The surface in play here is one patch of a small protein, the molybdopterin converting factor subunit 1 from Rhodobacterales. A greasy stretch of strand lies beside a loop that offers its backbone, and next to both runs a flexible tail ending in two glycines. The binder is a nanobody, a single antibody domain that makes contact mostly through three loops, CDR1, CDR2 and CDR3. All structures and effects described here are computed by a prediction model, not measured, and may not reflect what happens in a real binding experiment.

Target sequence: MQVYYFSWVREKVGTGQEEIQTNSNTVKDLIDELSSKGENYTLAFSNLEHIKVAVDQVFVSDFNHPIKNAKEIAFFPPVTGG

Starting nanobody: QVQLVESGGGLVQAGGSLRLSCAASGSISKLDFLGWYRQAPGKQREVVATSLDEVFAAYADSVKGRFTISRDNDKNTVDLQMNNLKPEDTADYYCRASKYSSDNYSPAYWGQGTQVTVSS

Predicted starting complex, target first:
């Protein structure tokens, strides 16, 4: 599965995309797996209220959303204005 | 400062198509989030589509496969092609832009909106 990072998430992770082989079943499980890859990932995912997700180009509101058949997942900041 | 002006709304029959256009007064190539939102009467405003960069976009589940967002940095526009329209797509449609902020949110720029009405 391809994982994309945008905006400040990309800057903290240090790359805009990567291929991940995973047995994670949900968005939350994937976030936990990614968070343990290294310090830059831990910092990027340290506050989940500041992370939005799209699965196969569809916004998800629930981190329990299944991903086992997903081809691509994007992580990005909230788009709400200040 | 970026100013946003929407156009292309109107009345259309179910199954029809409309193309919304959002013209920006400044360069959009440095903006992180360019998107379309909508608000139906009596409902909260919801995200319809977001352009995450020049090639990657995300959509609300209810419009995926029917709507396509595109940005054109040369024309400073963000368009929303809406196909196979349904009465439930009836809403005021708003263009929104914002820039990445590492510590906090930059102020969002909003257009004034364009009305879309889909009759059955």
């Amino acid at each position: 599965m391809q994982v994309y990072y945008f905006s400040w998430v990309r800057e903290k992770v240090g790359t805009g995309q990567e291929e991940i082989q995973t047995n994670s079943n949900t968005v939350k499980d994937l976030i936990d797996e990614l968070s343990s890859k290294g310090e830059n990932y831990t910092l990027a995912f340290s506050n989940l209220e500041h992370i939005k997700v799209a699965v196969d180009q569809v916004f998800v509101s629930d981190f329990n959303h299944p991903i086992k058949n997903a081809k691509e997942i994007a992580f990005f900041p909230p788009v709400t204005g200040g | 400062q970026v100013q946003l002006v929407e156009s292309g709304g109107g009345l259309v029959q179910a199954g029809g198509s409309l193309r919304l256009s959002c013209a920006a007064s400044g360069s959009i190539s440095k903006l992180d989030f360019l998107g379309w939102y909508r608000q139906a009467p009596g409902k909260q405003r919801e995200v319809v589509a977001t352009s995450l960069d020049e090639v990657f976009a995300a959509y609300a589940d209810s419009v995926k496969g029917r709507f396509t967002i595109s940005r054109d940095n040369d024309k400073n526009t963000v368009d929303l092609q809406m196909n196979n329209l349904k009465p439930e797509d009836t809403a005021d449609y708003y263009c929104r832009a914002s820039k990445y902020s590492s510590d906090n949110y930059s102020p969002a720029y909003w257009g004034q909106g364009t009305q879309v009405t889909v009759s059955s």

Residues are numbered sequentially along each chain. In the starting model, the binder's CDR2 does much of the work: Leu52, Asp53 and Phe56 cover the target's Phe6 and its strand neighbors, while the backbone of Tyr59 pairs with the target's Gln57 and Phe59. Phe33 in CDR1 reaches the target's Phe76, Pro77 and Val79, and Arg96 in CDR3 holds the backbone of the tail. Each mutant below is compared with the incumbent, the best design so far.

The first mutant changes aspartate 32 to asparagine, in CDR1. For this variant, binding to the target probably deteriorates. Asp32 rests against the target's Ser7, and Asn32 loses that contact. Yet Val55 gains a contact with the target's Phe6, and Phe56 gains one with its Gln57. The replacement removes a negative charge, which may matter, but the contacts alone don't fully explain the drop. The incumbent stays.

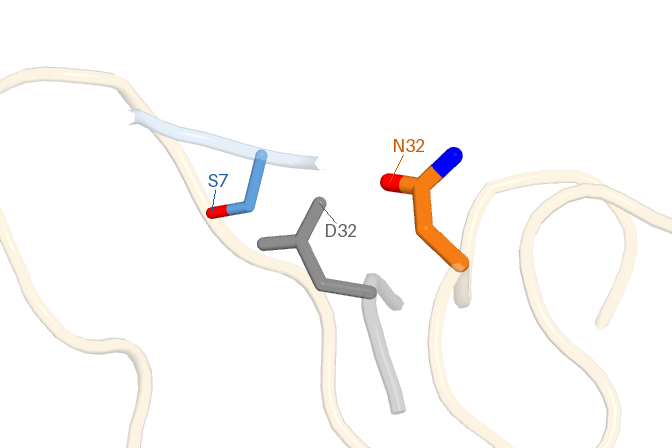
Aspartate 32 to asparagine, with the old side chain in gray, the new one in orange and the target's Ser7 in blue. These views use one predicted model apiece and draw its polar contacts as dashes; the text follows the consensus of the predictions, so the two can differ.

Next come three CDR2 replacements together: leucine 52 to tyrosine, aspartate 53 to tryptophan and phenylalanine 56 to methionine. Here's my read on the trio: probably a large loss in affinity. In the incumbent, all three positions touch the target's Phe6, and Phe56 also covers its Tyr4, Glu72 and Ala74. For the mutant, the model can't settle on a trustworthy arrangement, so there are no new contacts to interpret. Two bulkier rings may crowd this snug area, but the culprit can't be singled out. Nothing carries forward.

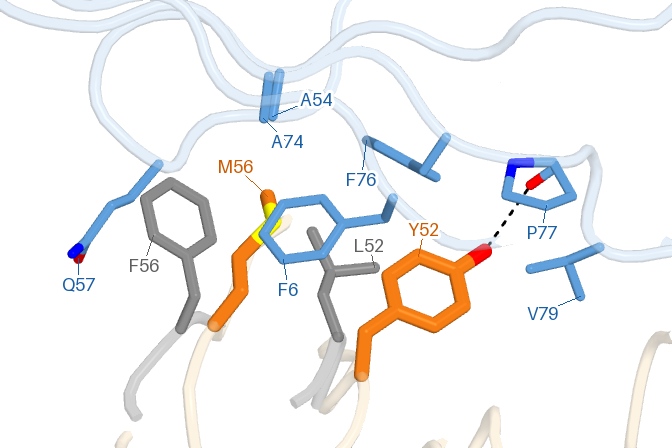
Leucine 52 to tyrosine and phenylalanine 56 to methionine, near the target's Phe6, Ala74 and Phe76.

The following mutant pairs aspartate 32 to arginine with threonine 50 to leucine, in CDR2. Its predicted affinity roughly equals that of the incumbent. Arg32 loses the contact with the target's Ser7, and Phe33 lets go of its Phe76. In return, Leu50 keeps the target's Phe59 and adds Val79, as might be expected of a larger, greasier side chain. Tyr37 and Ala58 also pick up the target's Gly81 and Gln57. Gains and losses seem to cancel, and the incumbent stays.

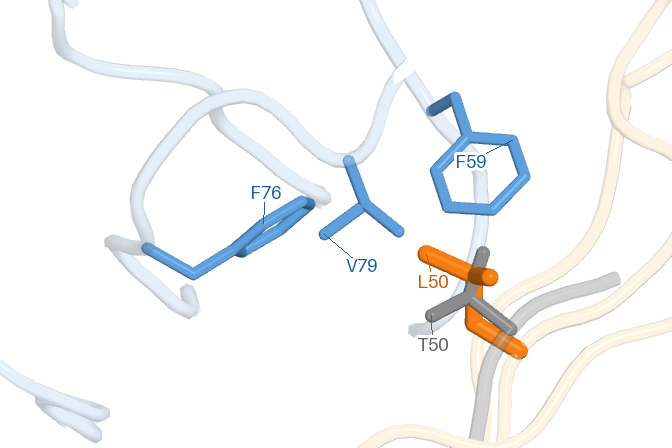
Threonine 50 to leucine, beside the target's Phe59, Phe76 and Val79.

Two more CDR2 replacements follow: valine 55 to histidine and alanine 57 to glycine. Carrying them, the binder is predicted to form a stronger interaction with the target than the incumbent does. The contacts don't say why. Neither Val55 nor His55 holds on to the target, position 57 keeps its backbone hydrogen bond to the target's Gln57, and Phe33 even loses Ser7. With two changes at once, neither earns the credit alone. Both carry forward.

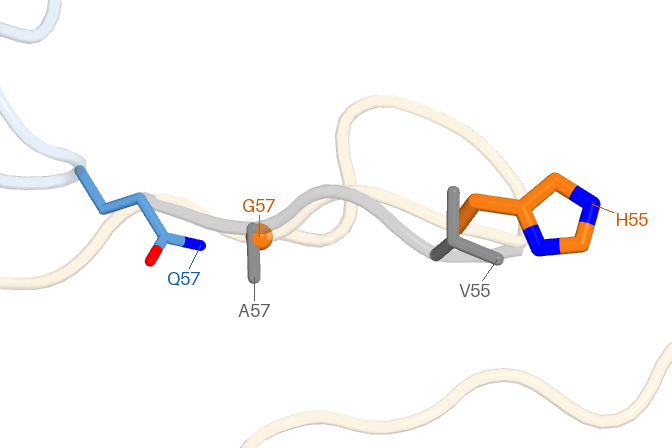
Valine 55 to histidine and alanine 57 to glycine, with the target's Gln57.

Now the replacements are aspartate 32 to tyrosine, tyrosine 59 to tryptophan and tyrosine 100 to isoleucine, one in each CDR. Relative to the incumbent, the set is likely very detrimental to binding the target. In the incumbent, Asp32 hydrogen-bonds to the target's Ser7, Tyr59 pairs through its backbone with Gln57 and Phe59, and Tyr100 lies against Trp8 and Pro77. The mutant yields no arrangement the model trusts. Added bulk at 32 and 59 is one possible reason, but the three changes can't be separated. The incumbent stays.

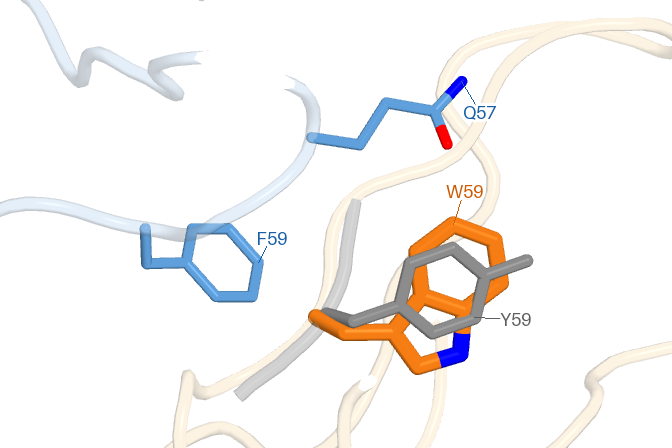
Tyrosine 59 to tryptophan, next to the target's Gln57 and Phe59.

The next set is aspartate 53 to phenylalanine, tyrosine 100 to arginine and serine 102 to methionine, the last two in CDR3. For this variant, binding to the target probably deteriorates badly. Phe53 keeps only a light touch on the target's Phe6. Arg100 gives up Trp8 and Pro77 for a glancing contact with Glu11, where Met102 also settles, and Phe33 loses Phe76. Opposite charges attract, but a weak approach to Glu11 probably doesn't repay the lost packing. The incumbent stays.

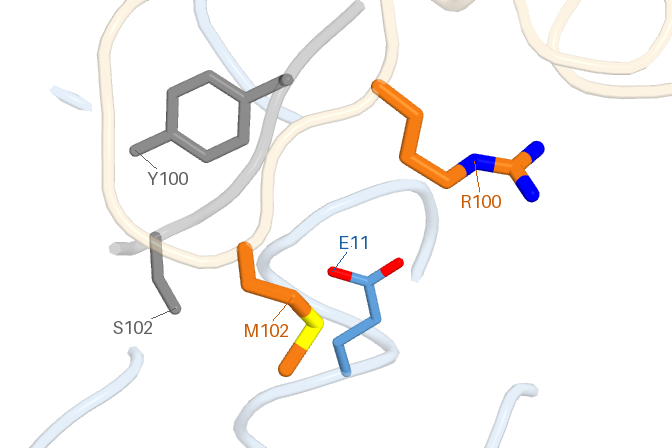
Tyrosine 100 to arginine and serine 102 to methionine, near the target's Glu11, with the old binder laid onto the new pose.

Then leucine 52 to isoleucine, tyrosine 100 to tryptophan and serine 102 to tryptophan are tried together. Here's my read on them: probably a loss in affinity. Ile52 retains Leu52's contacts with the target's Phe6 and Phe76, and Trp100 keeps Trp8 and Pro77 while adding Pro78. Trp102, however, finds no lasting partner. A large greasy side chain without a partner may be a burden, though the grouped changes leave that unproven. The incumbent stays.

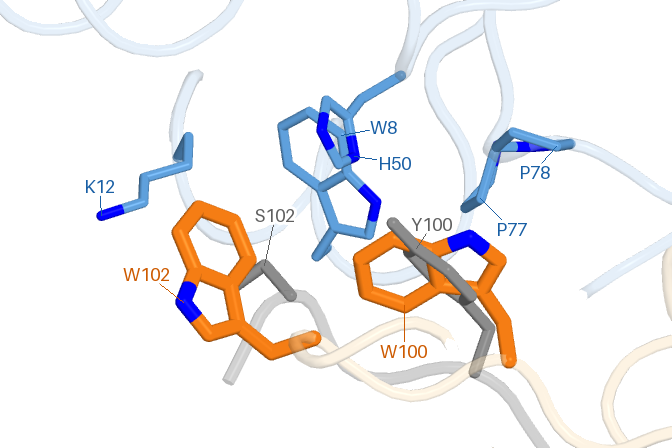
Tyrosine 100 to tryptophan and serine 102 to tryptophan, around the target's Trp8, Pro77 and Pro78.

The next mutant combines phenylalanine 33 to tryptophan, threonine 50 to asparagine and tyrosine 59 to isoleucine. Its predicted affinity trails that of the incumbent by a wide margin. Trp33 gains the target's Phe59 but loses Pro77, Asn50 keeps Phe59, and Ile59 keeps its backbone pairing. The damage shows nearby: Gly57 and Lys64 both lose the target's Gln57, and Tyr100 trades Trp8 for Ser7. The larger Trp33 may push its surroundings out of place, but any of the three could contribute. The incumbent stays.

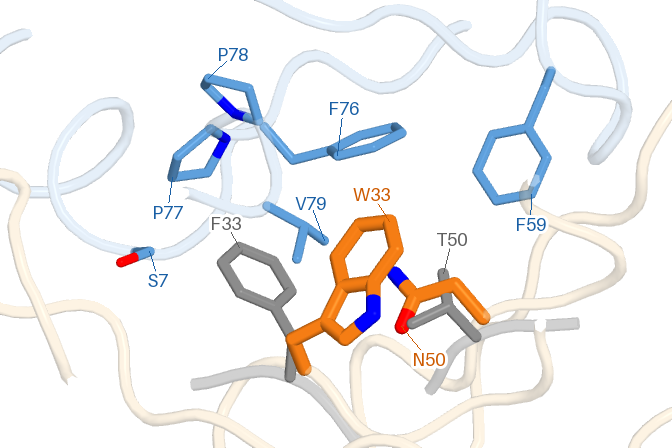
Phenylalanine 33 to tryptophan and threonine 50 to asparagine, by the target's Phe59, Phe76 and Val79.

Tyrosine 59 to valine comes with serine 102 to lysine. Carrying both, the binder is predicted to form a weaker interaction with the target than the incumbent does. Val59 keeps the backbone pairing with the target's Gln57 and Phe59, but Gly57 and Lys64 lose Gln57, and Phe33 loses Phe76. Ala58 gains Gln57, while Lys102 makes no lasting contact. The smaller Val59 may support this region less well, though the pair can't be untangled. The incumbent stays.

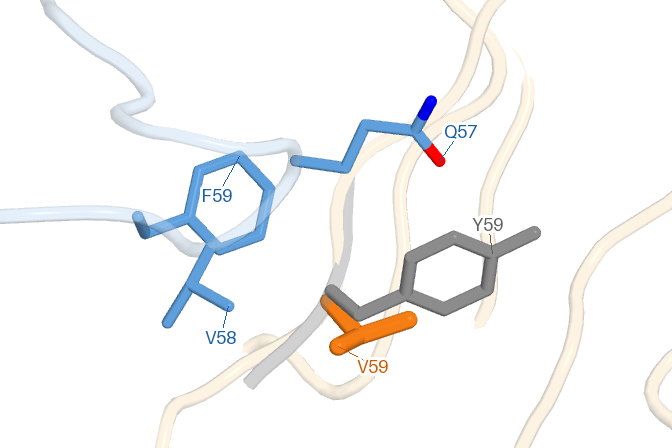
Tyrosine 59 to valine, beside the target's Gln57, Val58 and Phe59.

A single replacement follows, phenylalanine 56 to tyrosine in CDR2. Relative to the incumbent, it is likely beneficial for binding the target. Phe56 already covers the target's Tyr4, Phe6 and Glu72. Tyr56 keeps all three, adds Gln57 and Ala74, and hydrogen-bonds to Glu72. The likely reason is simple: tyrosine keeps the aromatic ring and adds a polar hydroxyl beside a charged residue. Thr50 also gains Val79. Tyr56 carries forward.

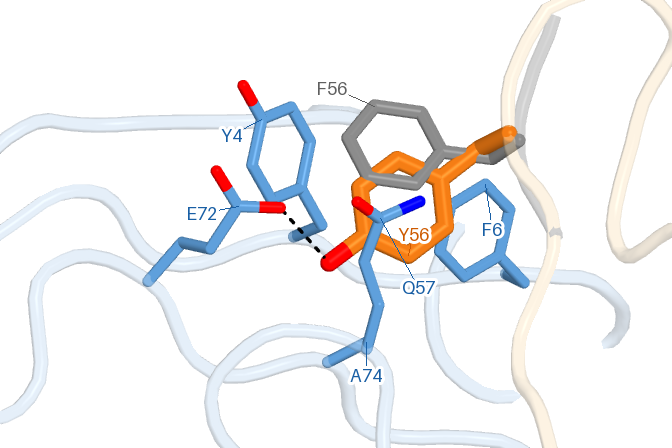
Phenylalanine 56 to tyrosine, among the target's Tyr4, Phe6, Gln57, Glu72 and Ala74.

The next mutant has phenylalanine 33 to isoleucine, tyrosine 56 to valine and tyrosine 59 to phenylalanine. For this variant, binding to the target probably deteriorates sharply. Val56 keeps only the target's Phe6 and loses the hydrogen bond to Glu72, and Ile33 loses Phe76. Phe59 holds its backbone pairing, but Gly57 loses its hydrogen bond to Gln57 and Arg96 loses one to the backbone of Val79. A new hydrogen bond from Tyr100 to Glu11 doesn't appear to compensate. Valine has neither ring nor hydroxyl, a plausible part of the loss. The incumbent stays.

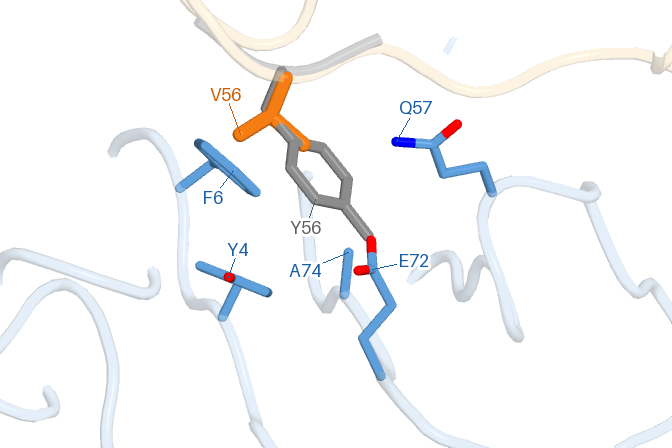
Tyrosine 56 to valine, with the target's Phe6, Gln57 and Glu72.

Tyrosine 100 to tryptophan is now tried alone. Here's my read on it: probably no real difference. Tyr100 touches the target's Pro77 and Pro78, and its side chain hydrogen-bonds to the backbone of Pro78 and Thr80. Trp100 gives up those hydrogen bonds but reaches Trp8 while keeping Pro77. Extra aromatic surface may roughly offset the lost polar contacts. The incumbent stays.

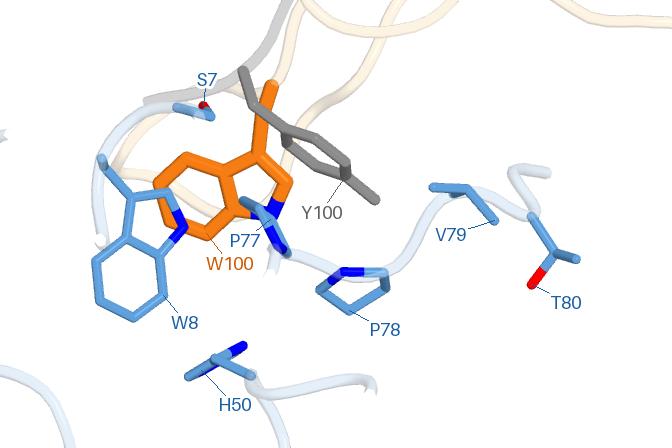
Tyrosine 100 to tryptophan, near the target's Trp8, Pro77, Pro78 and Thr80.

Next, aspartate 32 to glutamate, tyrosine 59 to phenylalanine and tyrosine 100 to threonine go in together. The predicted affinity about equals that of the incumbent. Glu32 keeps both the charge and the hydrogen bond to the target's Ser7, and Phe59 keeps its backbone pairing. Thr100 loses all of Tyr100's contacts, while Val79 passes from Thr50 to Arg96. Why losing Tyr100 costs so little isn't clear from the contacts. The incumbent stays.

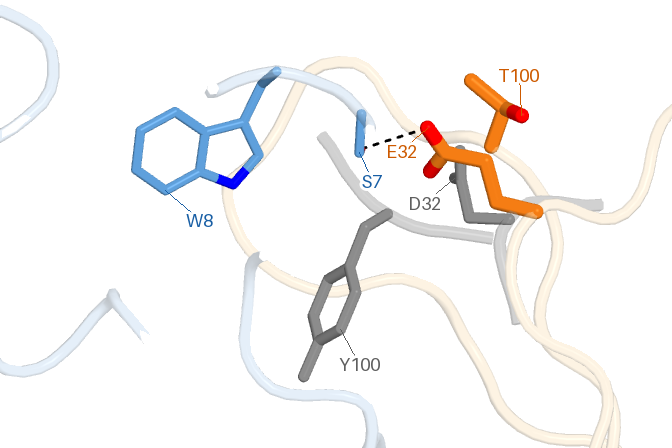
Aspartate 32 to glutamate and tyrosine 100 to threonine, by the target's Ser7 and Trp8, with the old binder laid onto the new pose.

Another trio is phenylalanine 33 to tyrosine, alanine 58 to glycine and tyrosine 100 to asparagine. Carrying it, the binder is predicted to form a much weaker interaction with the target than the incumbent does. Tyr33 gains hydrogen bonds to the backbone of Pro77 and Pro78 but loses Phe76. Gly58 only grazes Gln57 and Phe59, Asn100 makes no lasting contact, and Gly57 loses its hydrogen bond to Gln57. The smaller side chains at 58 and 100 may leave too little packing, though the shares can't be divided. The incumbent stays.

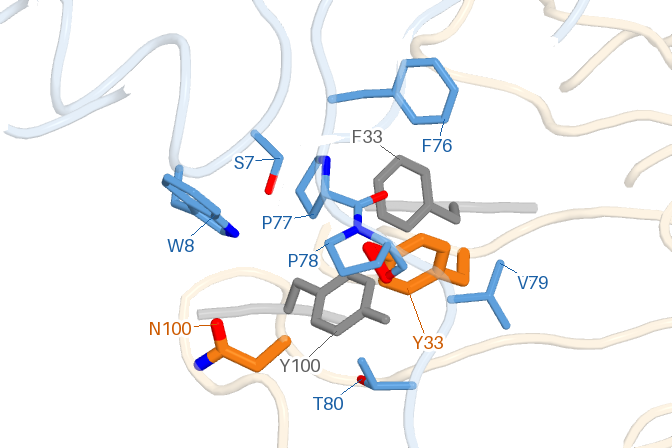
Phenylalanine 33 to tyrosine and tyrosine 100 to asparagine, around the target's Phe76, Pro77, Pro78 and Val79.

Tyrosine 59 to glutamine is paired with tyrosine 100 to lysine. Relative to the incumbent, the pair is likely detrimental to binding the target. Gln59 keeps the backbone pairing, but Lys100 loses the target's Pro77, Pro78 and Thr80. Thr50 also loses Val79, and Gln57 passes from Lys64 to Ala58. Both replacements swap an aromatic ring for a flexible polar chain, which may suit this greasy surface poorly. The incumbent stays.

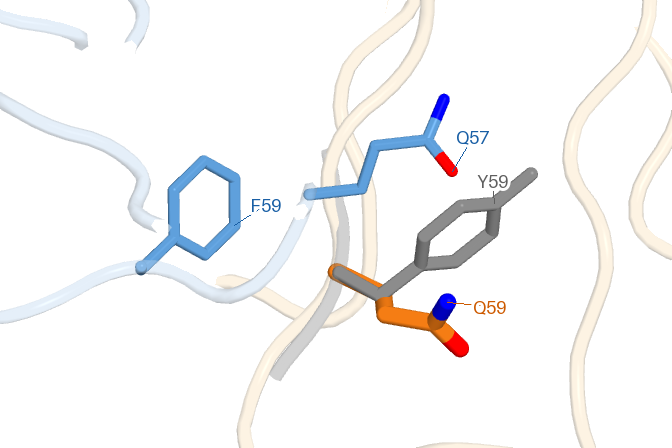
Tyrosine 59 to glutamine, with the target's Gln57 and Phe59.

Then come phenylalanine 33 to alanine, tyrosine 100 to tryptophan and serine 101 to lysine. For this variant, binding to the target probably improves. Ala33 keeps only Val79, but Trp100 now covers the target's Ser7, Phe76, Pro77 and Val79. Lys101 makes backbone hydrogen bonds to Trp8 and Pro78 and lies against Pro78 and Thr80, while Lys99 pairs with Thr80 through its backbone. The small Ala33 may make room for Trp100, though the three changes can't be credited separately. All three carry forward.

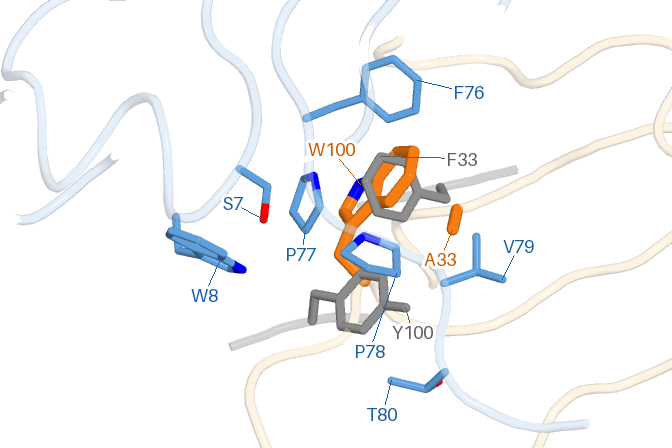
Phenylalanine 33 to alanine and tyrosine 100 to tryptophan, near the target's Ser7, Phe76, Pro77 and Val79.

That last mutant is the overall best, and its predicted binding is far better than the starting design's. It carries Ala33, His55, Tyr56, Gly57, Trp100 and Lys101.

Final nanobody: QVQLVESGGGLVQAGGSLRLSCAASGSISKLDALGWYRQAPGKQREVVATSLDEHYGAYADSVKGRFTISRDNDKNTVDLQMNNLKPEDTADYYCRASKWKSDNYSPAYWGQGTQVTVSS

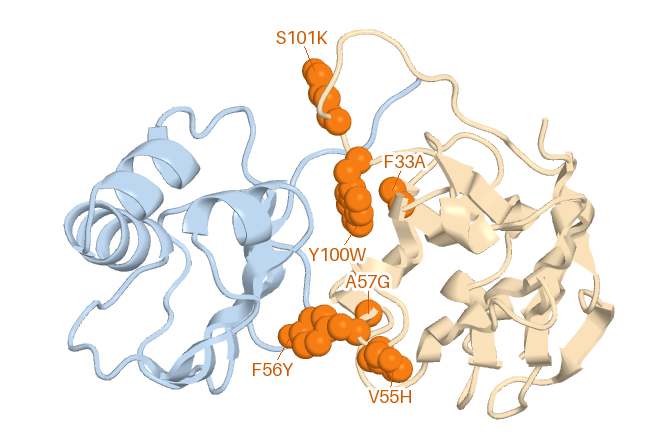
The whole final complex, with the target in pale blue, the binder in pale orange and the side chains that differ from the start as orange spheres.

So what does this target want from a binder? The predictions favor an aromatic side chain with a hydroxyl at position 56, over the target's Phe6 and beside Glu72. That is the clearest lesson, because tyrosine wins there alone. Around it, Leu52 and Asp53 cover Phe6, and mutants with a large aromatic at 53 fare badly, always in company. At 59, the backbone pairing survives several side chains, yet keeping it doesn't rescue a mutant. Tyrosine is the safe choice, and phenylalanine is tolerated in one combination.

Along the tail, the predictions favor a small residue at 33 together with tryptophan at 100 and lysine at 101, as a set. Tryptophan at 100 alone changes little. At 32, an acidic residue looks sensible, since asparagine alone does worse, but arginine in a neutral pair keeps that in doubt. At 102, the small serine seems best left alone: methionine, tryptophan and lysine all appear in losing mutants, though never by themselves. Above all, avoid trading the ring at 56 for a smaller greasy side chain, and avoid adding bulk that finds no partner on the target.